Mutating an antibody against a YdeI/OmpD-associated protein

The target is a YdeI/OmpD-associated family protein from Thermocaproicibacter melissae, possibly just one domain of it: MMDDKKKSGAELPIGLMMSLAMNPDAMKNFSQLDDEKQSSVIRYIESANTGDEARTRIGDAVDELSKGNIQFFG

The starting binder is an antibody Fv, heavy variable domain followed by light: VH: EVQLVESGGGLVQPGGSLRLSCAASGFTFGLYSIHWVRQAPGKGLEWVASIYPLNGFTSYADSVKGRFTISADTSKNTAYLQMNSLRAEDTAVYYCARKAFYVGGGSRLDYWGQGTLVTVSS VL: DIQMTQSPSSLSASVGDRVTITCRASQSTNNSVAWYQQKPGKAPKLLIYSDSTLQSGVPSRFSGSRSGTDFTLTISSLQPEDFATYYCQQRYKLVWTFGQGTKVEIK

Co-folded model of the target and the binder:
């Protein structure tokens, strides 16, 4: 269905959701973040220039969330 | 089109049990959390419970903890609310609603079902 | 937990009036507020999210703003279809909280 410039954005929620599903601590910490911090995590991932970079940023974000390190995202 | 359809409401005596269903269609179920929100007759909206269907992560309002269980079956695109030890104050229209998980800022429920009435009365 | 206190609880207004509804959070957070419209016998409908962003299909006469812990819904020129009950909502951690509602009635 998605055939425009937002195709990578449509895949991003699935990648983040799957990674959070596999890491309960990261899921809990992300879910408890206020709206601004949740937006910061999303913007960090969305600023990637390629799909490979986006996947790397998802991994980094989930790892830092599992540690409780919200300062990583600004 | 996005649809959420609640079912399973009815009349039940205090102390009884009832299971509500929220059948979802028109969207990718795993990209959204599902929420139950109730409204007692003539009263305002009260959040009850939430679930993230992909990993089963749940949260509950204090008023229902230990009595209600939210669950989901992703193969059926359906969320459930198992209500036990029902009390008169649980009488309400029960809505299910969704939140997109991919937009982190601005928590909001963008689509709602039409609700199902639960009446707890002697 | 956060309490969301709406004022007024009800109001009467005429078509064409400017209507302002305020929602106050019991403490400061970095969470935004959403606003919902509910007509009798119907489910709530999302109007505004992230304090001031209009949901798709919502008329531009609706607007939202924030000042500290005070959140405001404004209808710039009330229309007949706007007579309804309005709710604010905020999430704090895992808990979702609605205001008690503001009923807008025809004068």
């Amino acid at each position: 269905m998605m055939d425009d410039k937002k195709k990578s954005g449509a895949e991003l929620p699935i990648g983040l959701m799957m990674s959070l599903a596999m890491n309960p601590d990261a899921m809990k910490n992300f879910s408890q973040l206020d709206d601004e911090k949740q937006s910061s995590v999303i913007r960090y991932i969305e600023s990637a220039n390629t799909g490979d970079e986006a996947r790397t940023r998802i991994g980094d974000a989930v790892d830092e969330l599992s540690k409780g390190n919200i300062q990583f995202f600004g | 089109e996005v649809q959420l359809v609640e079912s399973g409401g009815g009349l039940v005596q205090p102390g009884g049990s009832l299971r509500l269903s929220c059948a979802a269609s028109g969207f990718t179920f795993g990209l959204y959390s599902i929420h139950w929100v109730r409204q007692a007759p003539g009263k305002g909206l009260e959040w009850v419970a939430s679930i993230y269907p992909l990993n089963g992560f749940t949260s509950y309002a204090d008023s229902v903890k230990g009595r209600f269980t939210i669950s989901a079956d992703t193969s059926k695109n359906t969320a459930y609310l198992q209500m036990n030890s029902l009390r008169a104050e649980d009488t309400a229209v029960y809505y299910c609603a969704r939140k997109a998980f991919y937009v982190g800022g601005g928590s909001r429920l963008d689509y709602w079902g039409q609700g199902t009435l639960v009446t707890v009365s002697s | 937990d956060i309490q969301m206190t709406q004022s007024p609880s009800s109001l009467s207004a005429s078509v064409g009036d400017r209507v302002t509804i305020t929602c106050r959070a019991s403490q400061s957070t970095n969470n935004s507020v959403a606003w919902y419209q509910q007509k009798p016998g119907k489910a709530p409908k999302l109007l505004i999210y992230s304090d001031s962003t209009l949901q798709s299909g919502v008329p531009s006469r609706f607007s939202g703003s924030r000042s500290g812990t005070d959140f405001t819904l404004t209808i710039s020129s009330l229309q007949p279809e706007d007579f309804a009950t309005y709710y604010c909502q905020q999430r704090y951690k895992l808990v979702w909280t609605f205001g008690q509602g503001t009923k807008v009635e025809i004068k």

Numbering runs sequentially along each chain. Antibody residues are marked heavy or light, and all others belong to the target. Every structure and every change in binding here is a computational prediction, not an experimental observation.

The site has two kinds of chemistry. The heavy chain initially covers a largely hydrophobic patch that includes Pro13, Met17, Leu20, Met27 and Phe30, while the light chain meets a polar stretch from Ser31 to Asp35. Each mutant is compared with the parent sequence, meaning the best design so far.

Heavy Ser107, in CDR-H3, hydrogen-bonds to Asp35. True or false: heavy Ser107Tyr weakens predicted binding. True, and severely. The mutant has no reliable docked position. Tyrosine keeps a hydroxyl but holds it much farther from the backbone, so it probably crowds the aspartate that serine reaches neatly.

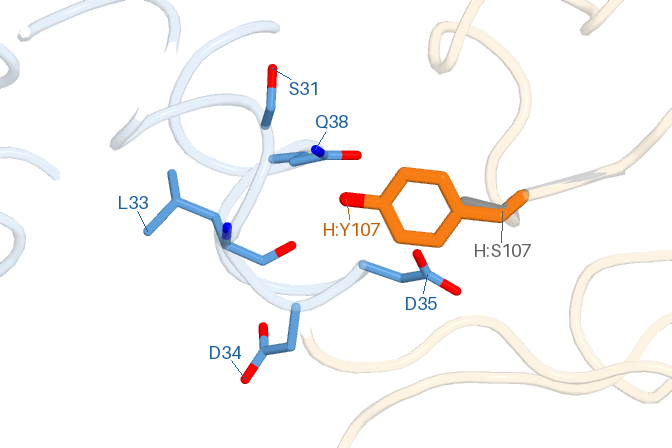
Heavy Ser107Tyr is overlaid on the parent pose near Asp35 and Gln38, with the old side chain gray, the new one orange and target residues blue. In every panel, a dashed line is a polar contact in that particular model; a bond that most other predictions lack is treated as absent in the text.

How does heavy Tyr102Gln + light Asn30Asp + light Leu94Tyr alter recognition? Heavy Tyr102 rests on Pro13, light Asn30 hydrogen-bonds to Asp34, and light Leu94 lies against Ser31 and Gln32. Predicted recognition worsens sharply, and no convincing complex forms. Placing a negative charge beside Asp34 is a plausible cause, though the three mutations cannot be separated.

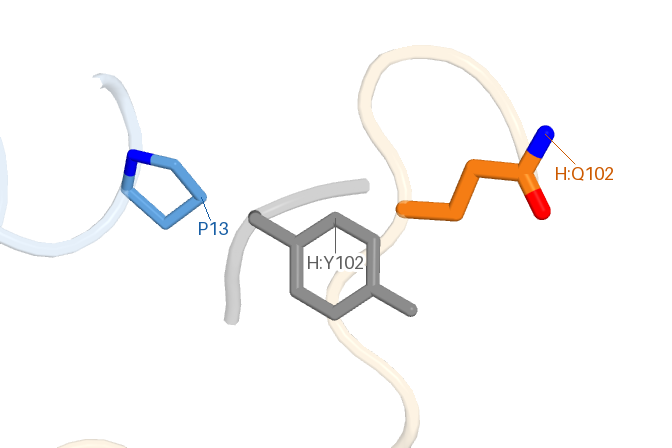
Heavy Tyr102Gln is overlaid on the parent pose beside Pro13.

Light Tyr49 is a framework residue with no lasting hold on the target. Is light Tyr49Lys deleterious? No, it is predicted to be advantageous, and it enters the parent sequence. The lysine makes no stable contact either, so contacts do not explain the gain. Distant attraction to the target's acidic residues is one possibility.

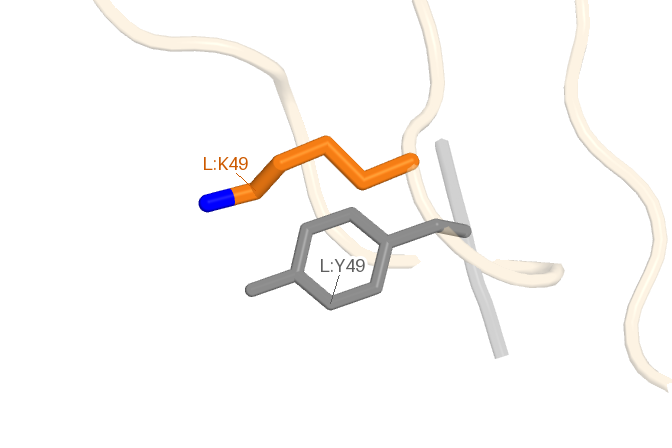
Light Tyr49Lys is shown with no target residue near enough to draw.

Would heavy Leu54Pro + heavy Phe57Tyr + light Ser32Gln help or hurt? In the current parent, heavy Leu54 touches Met17 and Met18, heavy Phe57 covers Met27, Lys28 and Ser31, and light Ser32 hydrogen-bonds to Asp35. The prediction is that it hurts. The antibody docks differently: heavy Pro54 and light Gln32 find no regular partner, while heavy Tyr57 hydrogen-bonds to Glu64 and leans on Lys67 and Asn69. These new contacts apparently cannot replace the old ones.

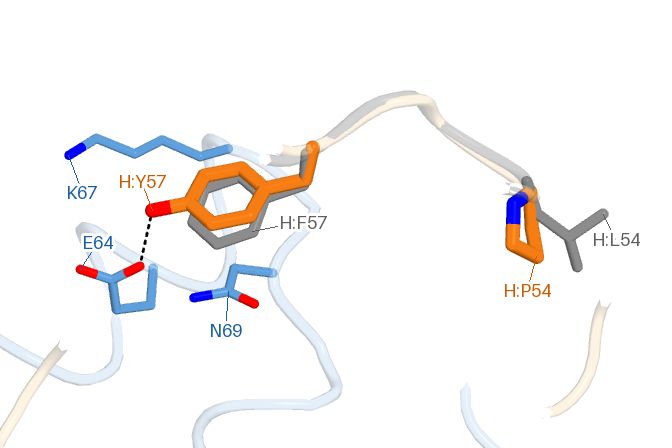
Heavy Phe57Tyr and heavy Leu54Pro appear with Glu64, Lys67 and Asn69, the parent binder overlaid on the new pose.

True or false: heavy Phe57Leu + heavy Tyr102Gly + light Arg91Lys weakens predicted binding. Heavy Phe57 sits over Met27 and Lys28, heavy Tyr102 now meets Ile42, and light Arg91 forms a salt bridge with Asp35 and hydrogen-bonds to the backbone of Ser31 and Leu33. True, by a wide margin, and the docking becomes uncertain. Removing two aromatic rings may cost too much packing, but no single mutation can be blamed.

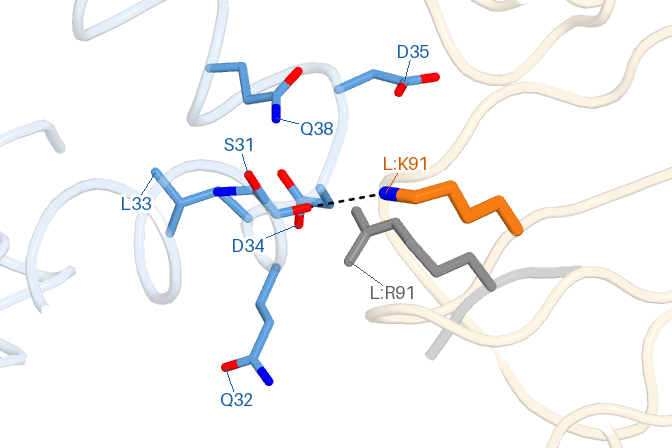
Light Arg91Lys is shown with Ser31, Leu33 and Asp35.

Light Leu94, in CDR-L3, lies against Ser31 and Gln32. How does light Leu94Asn alter recognition? In the model, recognition worsens. The asparagine keeps no consistent contact. In this pose it seems to give up leucine's packing without reaching a hydrogen-bond partner.

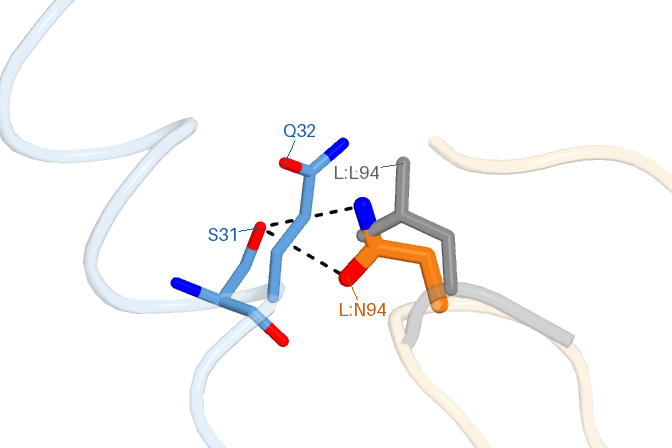
Light Leu94Asn is shown beside Ser31 and Gln32.

Is heavy Gly30Gln + heavy Phe57Ile + light Asn31Gly deleterious? Heavy Gly30 only grazes Met17, heavy Phe57 covers Met27, Lys28 and Ser31, and light Asn31 lies along Asp34 and Asp35, hydrogen-bonding to the latter's backbone. Yes, it is predicted to be highly deleterious, leaving no dependable pose. Glycine has no side chain to grip the acidic pair and isoleucine lacks a flat ring, so both halves of the interface may suffer.

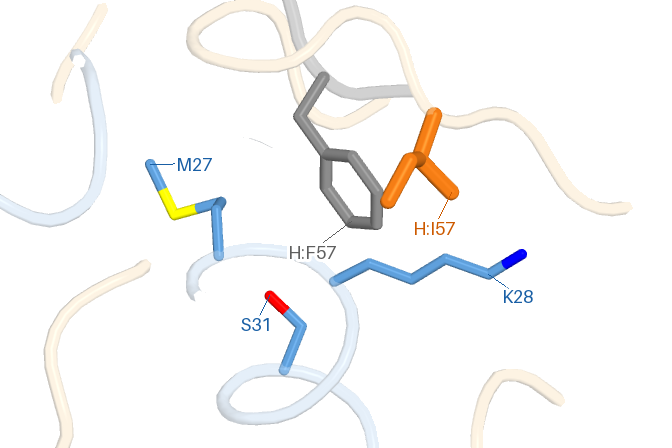
Heavy Phe57Ile is shown with Met27, Lys28 and Ser31.

Would heavy Phe57Trp alone, enlarging the ring over Met27, Lys28 and Ser31, help or hurt? It hurts predicted binding badly. Tryptophan retains Lys28 and Ser31 but loses Met27, although heavy Leu54 picks up Ala21. The larger ring probably cannot settle against the methionine as phenylalanine does.

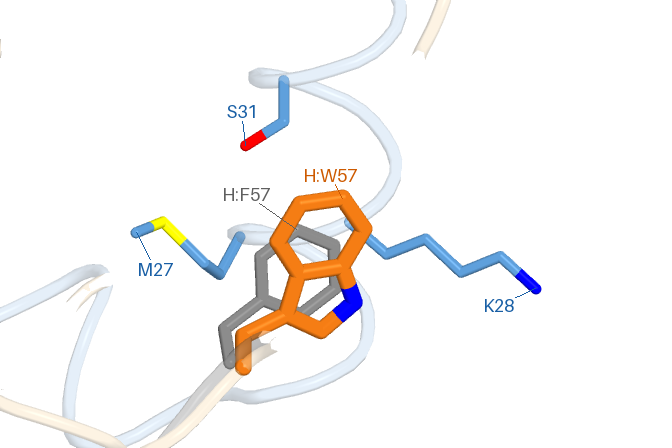
Heavy Phe57Trp is shown with Met27, Lys28 and Ser31.

Light Asn31, in CDR-L1, nestles against Asp34 and Asp35 and bonds to the Asp35 backbone. True or false: light Asn31His weakens predicted binding. True, drastically, and the model cannot place the antibody with confidence. Histidine can also form hydrogen bonds, but this spot likely needs the size and geometry of the small amide.

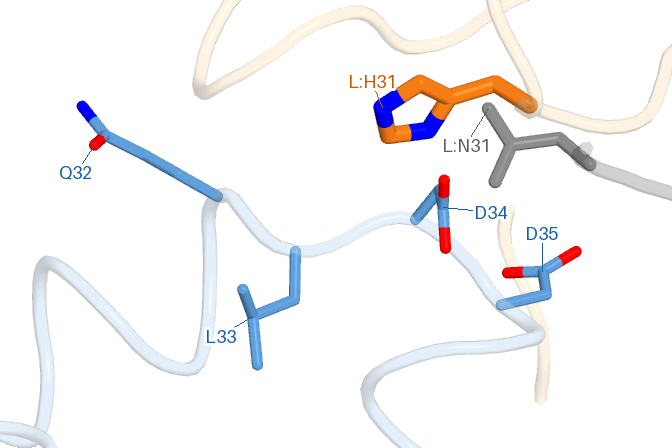
Light Asn31His is shown near Asp34 and Asp35.

How does heavy Gly30Thr + heavy Asn55Tyr + heavy Phe101Asp alter recognition? Heavy Gly30 brushes Met17, heavy Asn55 touches Ala21 and Met27, and heavy Phe101 sits among Met17, Leu20 and Phe30. Predicted recognition is far worse, with no settled complex. The likeliest culprit is the aspartate, since burying a charge among hydrophobic side chains is costly, but it is not tested alone.

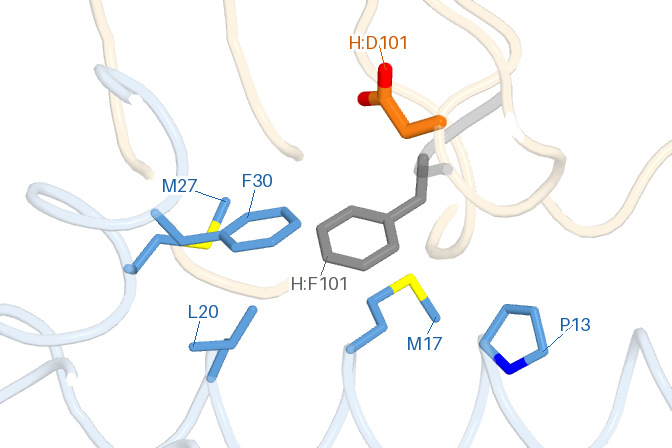
Heavy Phe101Asp is overlaid on the parent pose among Met17, Leu20, Met27 and Phe30.

Heavy Tyr102 rests against Ile42. Is heavy Tyr102Phe, which removes only the hydroxyl, deleterious? Yes, according to the prediction. The ring now lies on Pro13 instead. The hydroxyl may help orient it, although the parent shows no hydrogen bond from that group to the target.

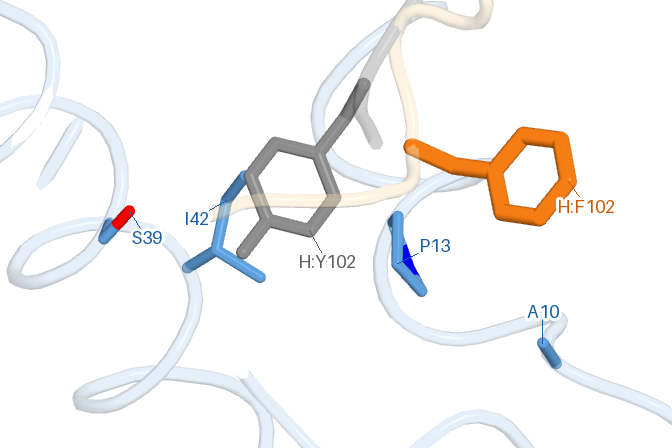
Heavy Tyr102Phe is shown with Pro13 and Ile42.

Would heavy Tyr52Phe + light Ser32Leu + light Leu94Gly help or hurt? Heavy Tyr52 touches Met27, light Ser32 bonds to Asp35 through both backbone and side chain, and light Leu94 meets Ser31 and Gln32. It is expected to hurt greatly, and no clear docking emerges. Leucine cannot replace serine's hydroxyl, and glycine offers little to pack, so several losses may add up.

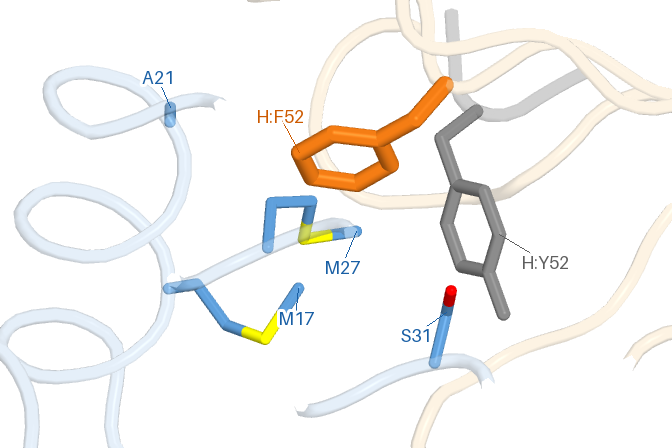
Heavy Tyr52Phe is shown with Met17, Ala21, Met27 and Ser31.

Heavy Phe101, in CDR-H3, contacts Met17, Leu20 and Phe30. True or false: heavy Phe101Trp weakens predicted binding. True, and heavily, with no trustworthy pose. Tryptophan has suitable chemistry for this patch, but with the rest of the antibody unchanged it may lack room.

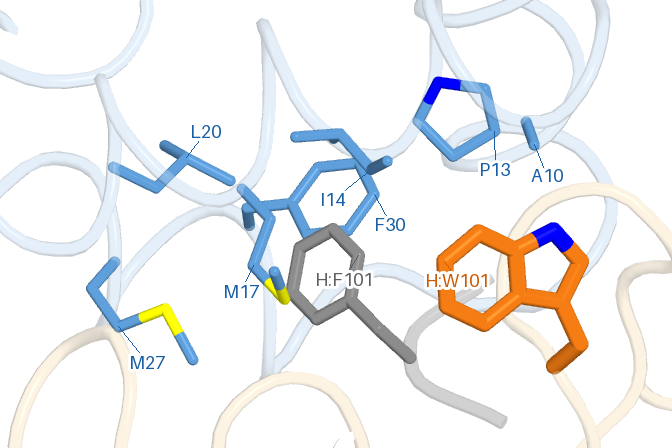
Heavy Phe101Trp is overlaid on the parent pose among Met17, Leu20, Met27 and Phe30.

How does heavy Gly30Leu + heavy Leu54Gly + heavy Gly106Asp alter recognition? Heavy Gly30 and heavy Gly106 just skim Met17 and Asp35 respectively, while heavy Leu54 lies on Met17 and Met18. Modelled recognition deteriorates steeply, and the complex is poorly defined. The mutant strips away hydrophobic packing and brings a negative charge toward Asp35, either of which could be responsible.

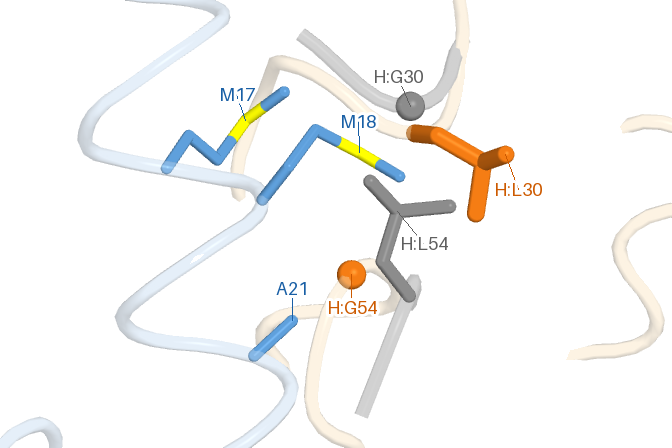
Heavy Leu54Gly and heavy Gly30Leu are overlaid on the parent pose near Met17, Met18 and Ala21.

Is heavy Asn55Ala + heavy Phe57Thr + heavy Phe101Met deleterious? Heavy Asn55 meets Ala21 and Met27, heavy Phe57 spans Met27, Lys28 and Ser31, and heavy Phe101 reaches Met17, Leu20 and Phe30. Yes, predicted binding falls. The pose shifts, leaving heavy Ala55 on Met27, heavy Thr57 on Lys28 and heavy Met101 on Met17 and Met27. Heavy Tyr52 gains Ser31, heavy Leu54 trades Met17 for Ala21, and heavy Leu31 loses Ile14. The slimmer side chains probably cover the patch less completely.

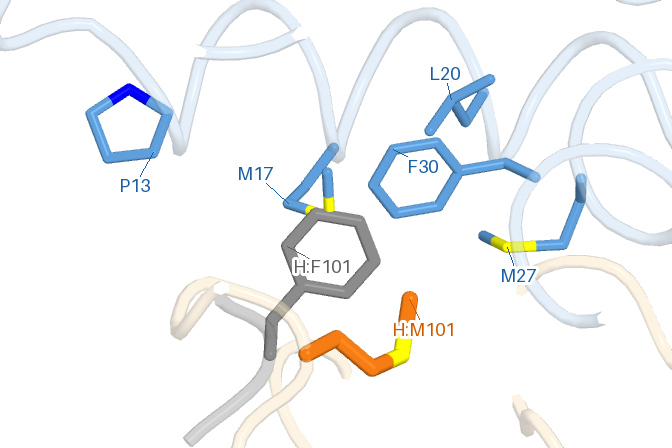
Heavy Phe101Met is shown with Met17, Leu20, Met27 and Phe30.

Would heavy Phe101Trp + heavy Gly104Val + light Leu94Asn help or hurt? Heavy Phe101 sits on Met17, Leu20 and Phe30, heavy Gly104 has no regular partner, and light Leu94 touches Ser31 and Gln32. It is predicted to help, and all three mutations join the parent sequence.

In a shifted pose, heavy Trp101 reaches Leu12, Met17, Ala21 and Met27. Heavy Val104 lies against Gln38 and Ile42 and makes a backbone-to-backbone hydrogen bond with Ala10. Light Asn94 keeps the leucine's neighbours and hydrogen-bonds to Ser31 and the Lys28 backbone. Heavy Leu54 and heavy Asn55 move to Ala21 and Pro24 respectively, and heavy Leu31 leaves Ile14. Two of these mutations were harmful alone, so the shift probably gives the tryptophan room and the asparagine partners. The valine may enable this, but it is never tested by itself.

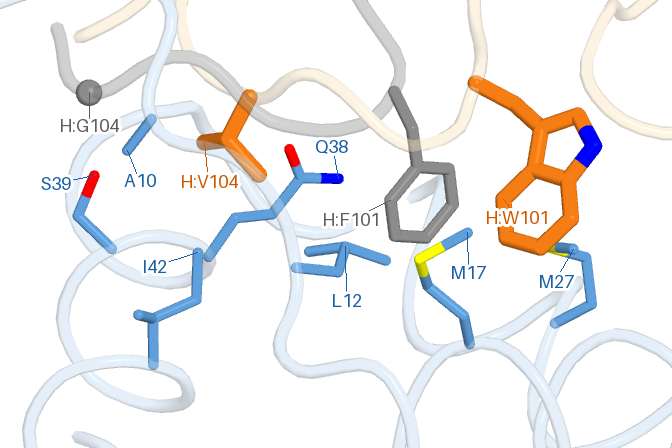
Heavy Phe101Trp and heavy Gly104Val are shown with Ala10, Leu12, Met17, Met27, Gln38 and Ile42.

True or false: heavy Asn55Met + light Asn30Thr + light Arg91Lys weakens predicted binding. Heavy Asn55 now bonds to the Leu20 backbone and touches Pro24 and Met27. Light Asn30 bonds to Asp34 and touches Glu36, and light Arg91 holds Asp35 and the backbone of Ser31 and Leu33. False: predicted binding strengthens, and this mutant becomes the parent sequence.

Heavy Met55 spreads over Ala21, Pro24 and Met27, a nonpolar surface that plausibly suits it. Light Thr30 rests on Glu36 and bonds to its backbone. Light Lys91 keeps only the Ser31 backbone bond, so the gain comes despite a lost salt bridge. Heavy Val104 also releases Ile42, heavy Gly106 its bond to Asp35, and light Asn94 its bond to Lys28. The credit belongs to the combination.

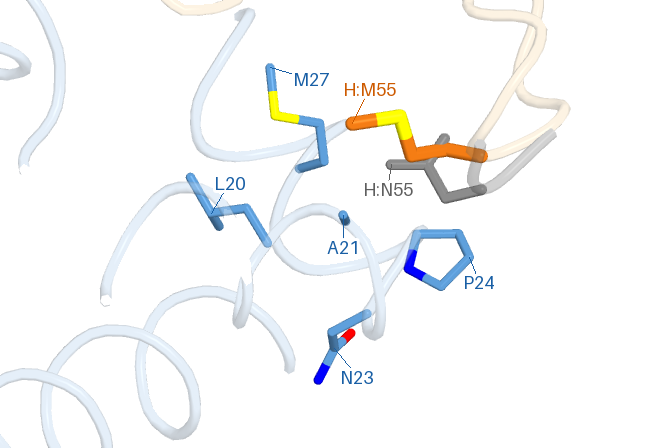
Heavy Asn55Met is shown with Leu20, Ala21, Pro24 and Met27.

How does heavy Leu31Val + heavy Gly105Leu + light Lys91Arg alter recognition? Heavy Leu31 scarcely reaches Met17, heavy Gly105 brushes Ser8, Asp35 and Gln38, and light Lys91 bonds to the Ser31 backbone. Predicted recognition is essentially unchanged, so the parent sequence stays. Light Arg91 restores the Asp35 salt bridge and Leu33 backbone bond, heavy Val31 meets Met17, and heavy Leu105 takes over packing on Asp35 from heavy Val104. That valine gains Leu12 and Phe30, and heavy Trp101 also touches Leu12. The contacts do not explain why these additions bring no benefit.

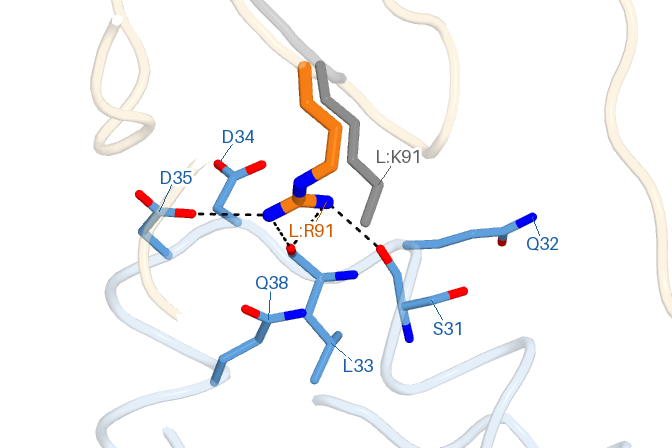
Light Lys91Arg is shown with Ser31, Leu33 and Asp35.

The best design overall carries heavy Asn55Met + Phe101Trp + Gly104Val and light Asn30Thr + Tyr49Lys + Arg91Lys + Leu94Asn. It has a confidently modelled interface and is predicted to bind far better than the starting antibody: VH: EVQLVESGGGLVQPGGSLRLSCAASGFTFGLYSIHWVRQAPGKGLEWVASIYPLMGFTSYADSVKGRFTISADTSKNTAYLQMNSLRAEDTAVYYCARKAWYVVGGSRLDYWGQGTLVTVSS VL: DIQMTQSPSSLSASVGDRVTITCRASQSTTNSVAWYQQKPGKAPKLLIKSDSTLQSGVPSRFSGSRSGTDFTLTISSLQPEDFATYYCQQKYKNVWTFGQGTKVEIK

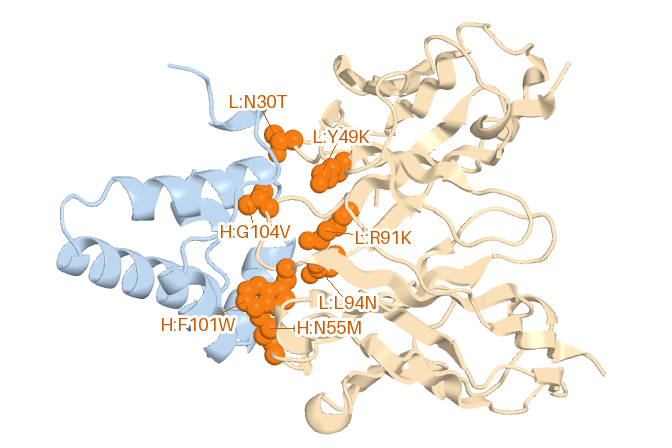
The final complex shows the target in pale blue and the binder in pale orange, with side chains that differ from the start as orange spheres.

What does this target want from a binder? Over Met17, Ala21, Pro24 and Met27, the predictions favor well-fitted hydrophobic side chains: heavy Tyr52, Leu54, Met55 and Phe57, with an aromatic ring at heavy 101. Tryptophan is favored at heavy 101 only with accompanying mutations, and every mutant replacing heavy Phe57 fares worse. Along the target loop from Gly9 to Leu12, they favor backbone hydrogen bonds from heavy Tyr102 and heavy Val104, whose side chain also rests on Asp35 and Gln38.

From Ser31 to Glu36, the predictions favor small, neutral polar residues: light Thr30, Asn31 and Ser32, plus light Asn94 in the shifted pose. Light 91 can be lysine or arginine, bonding to the Ser31 backbone, and the salt bridge appears optional. Lysine is favored at light 49 despite its lack of contact.

The predictions disfavor larger rings at heavy 57, heavy 107 and light 31, and removal of the hydroxyl from heavy Tyr102. On the evidence of combined mutants only, they also disfavor negative charge near Asp34 and Asp35 or within the hydrophobic patch.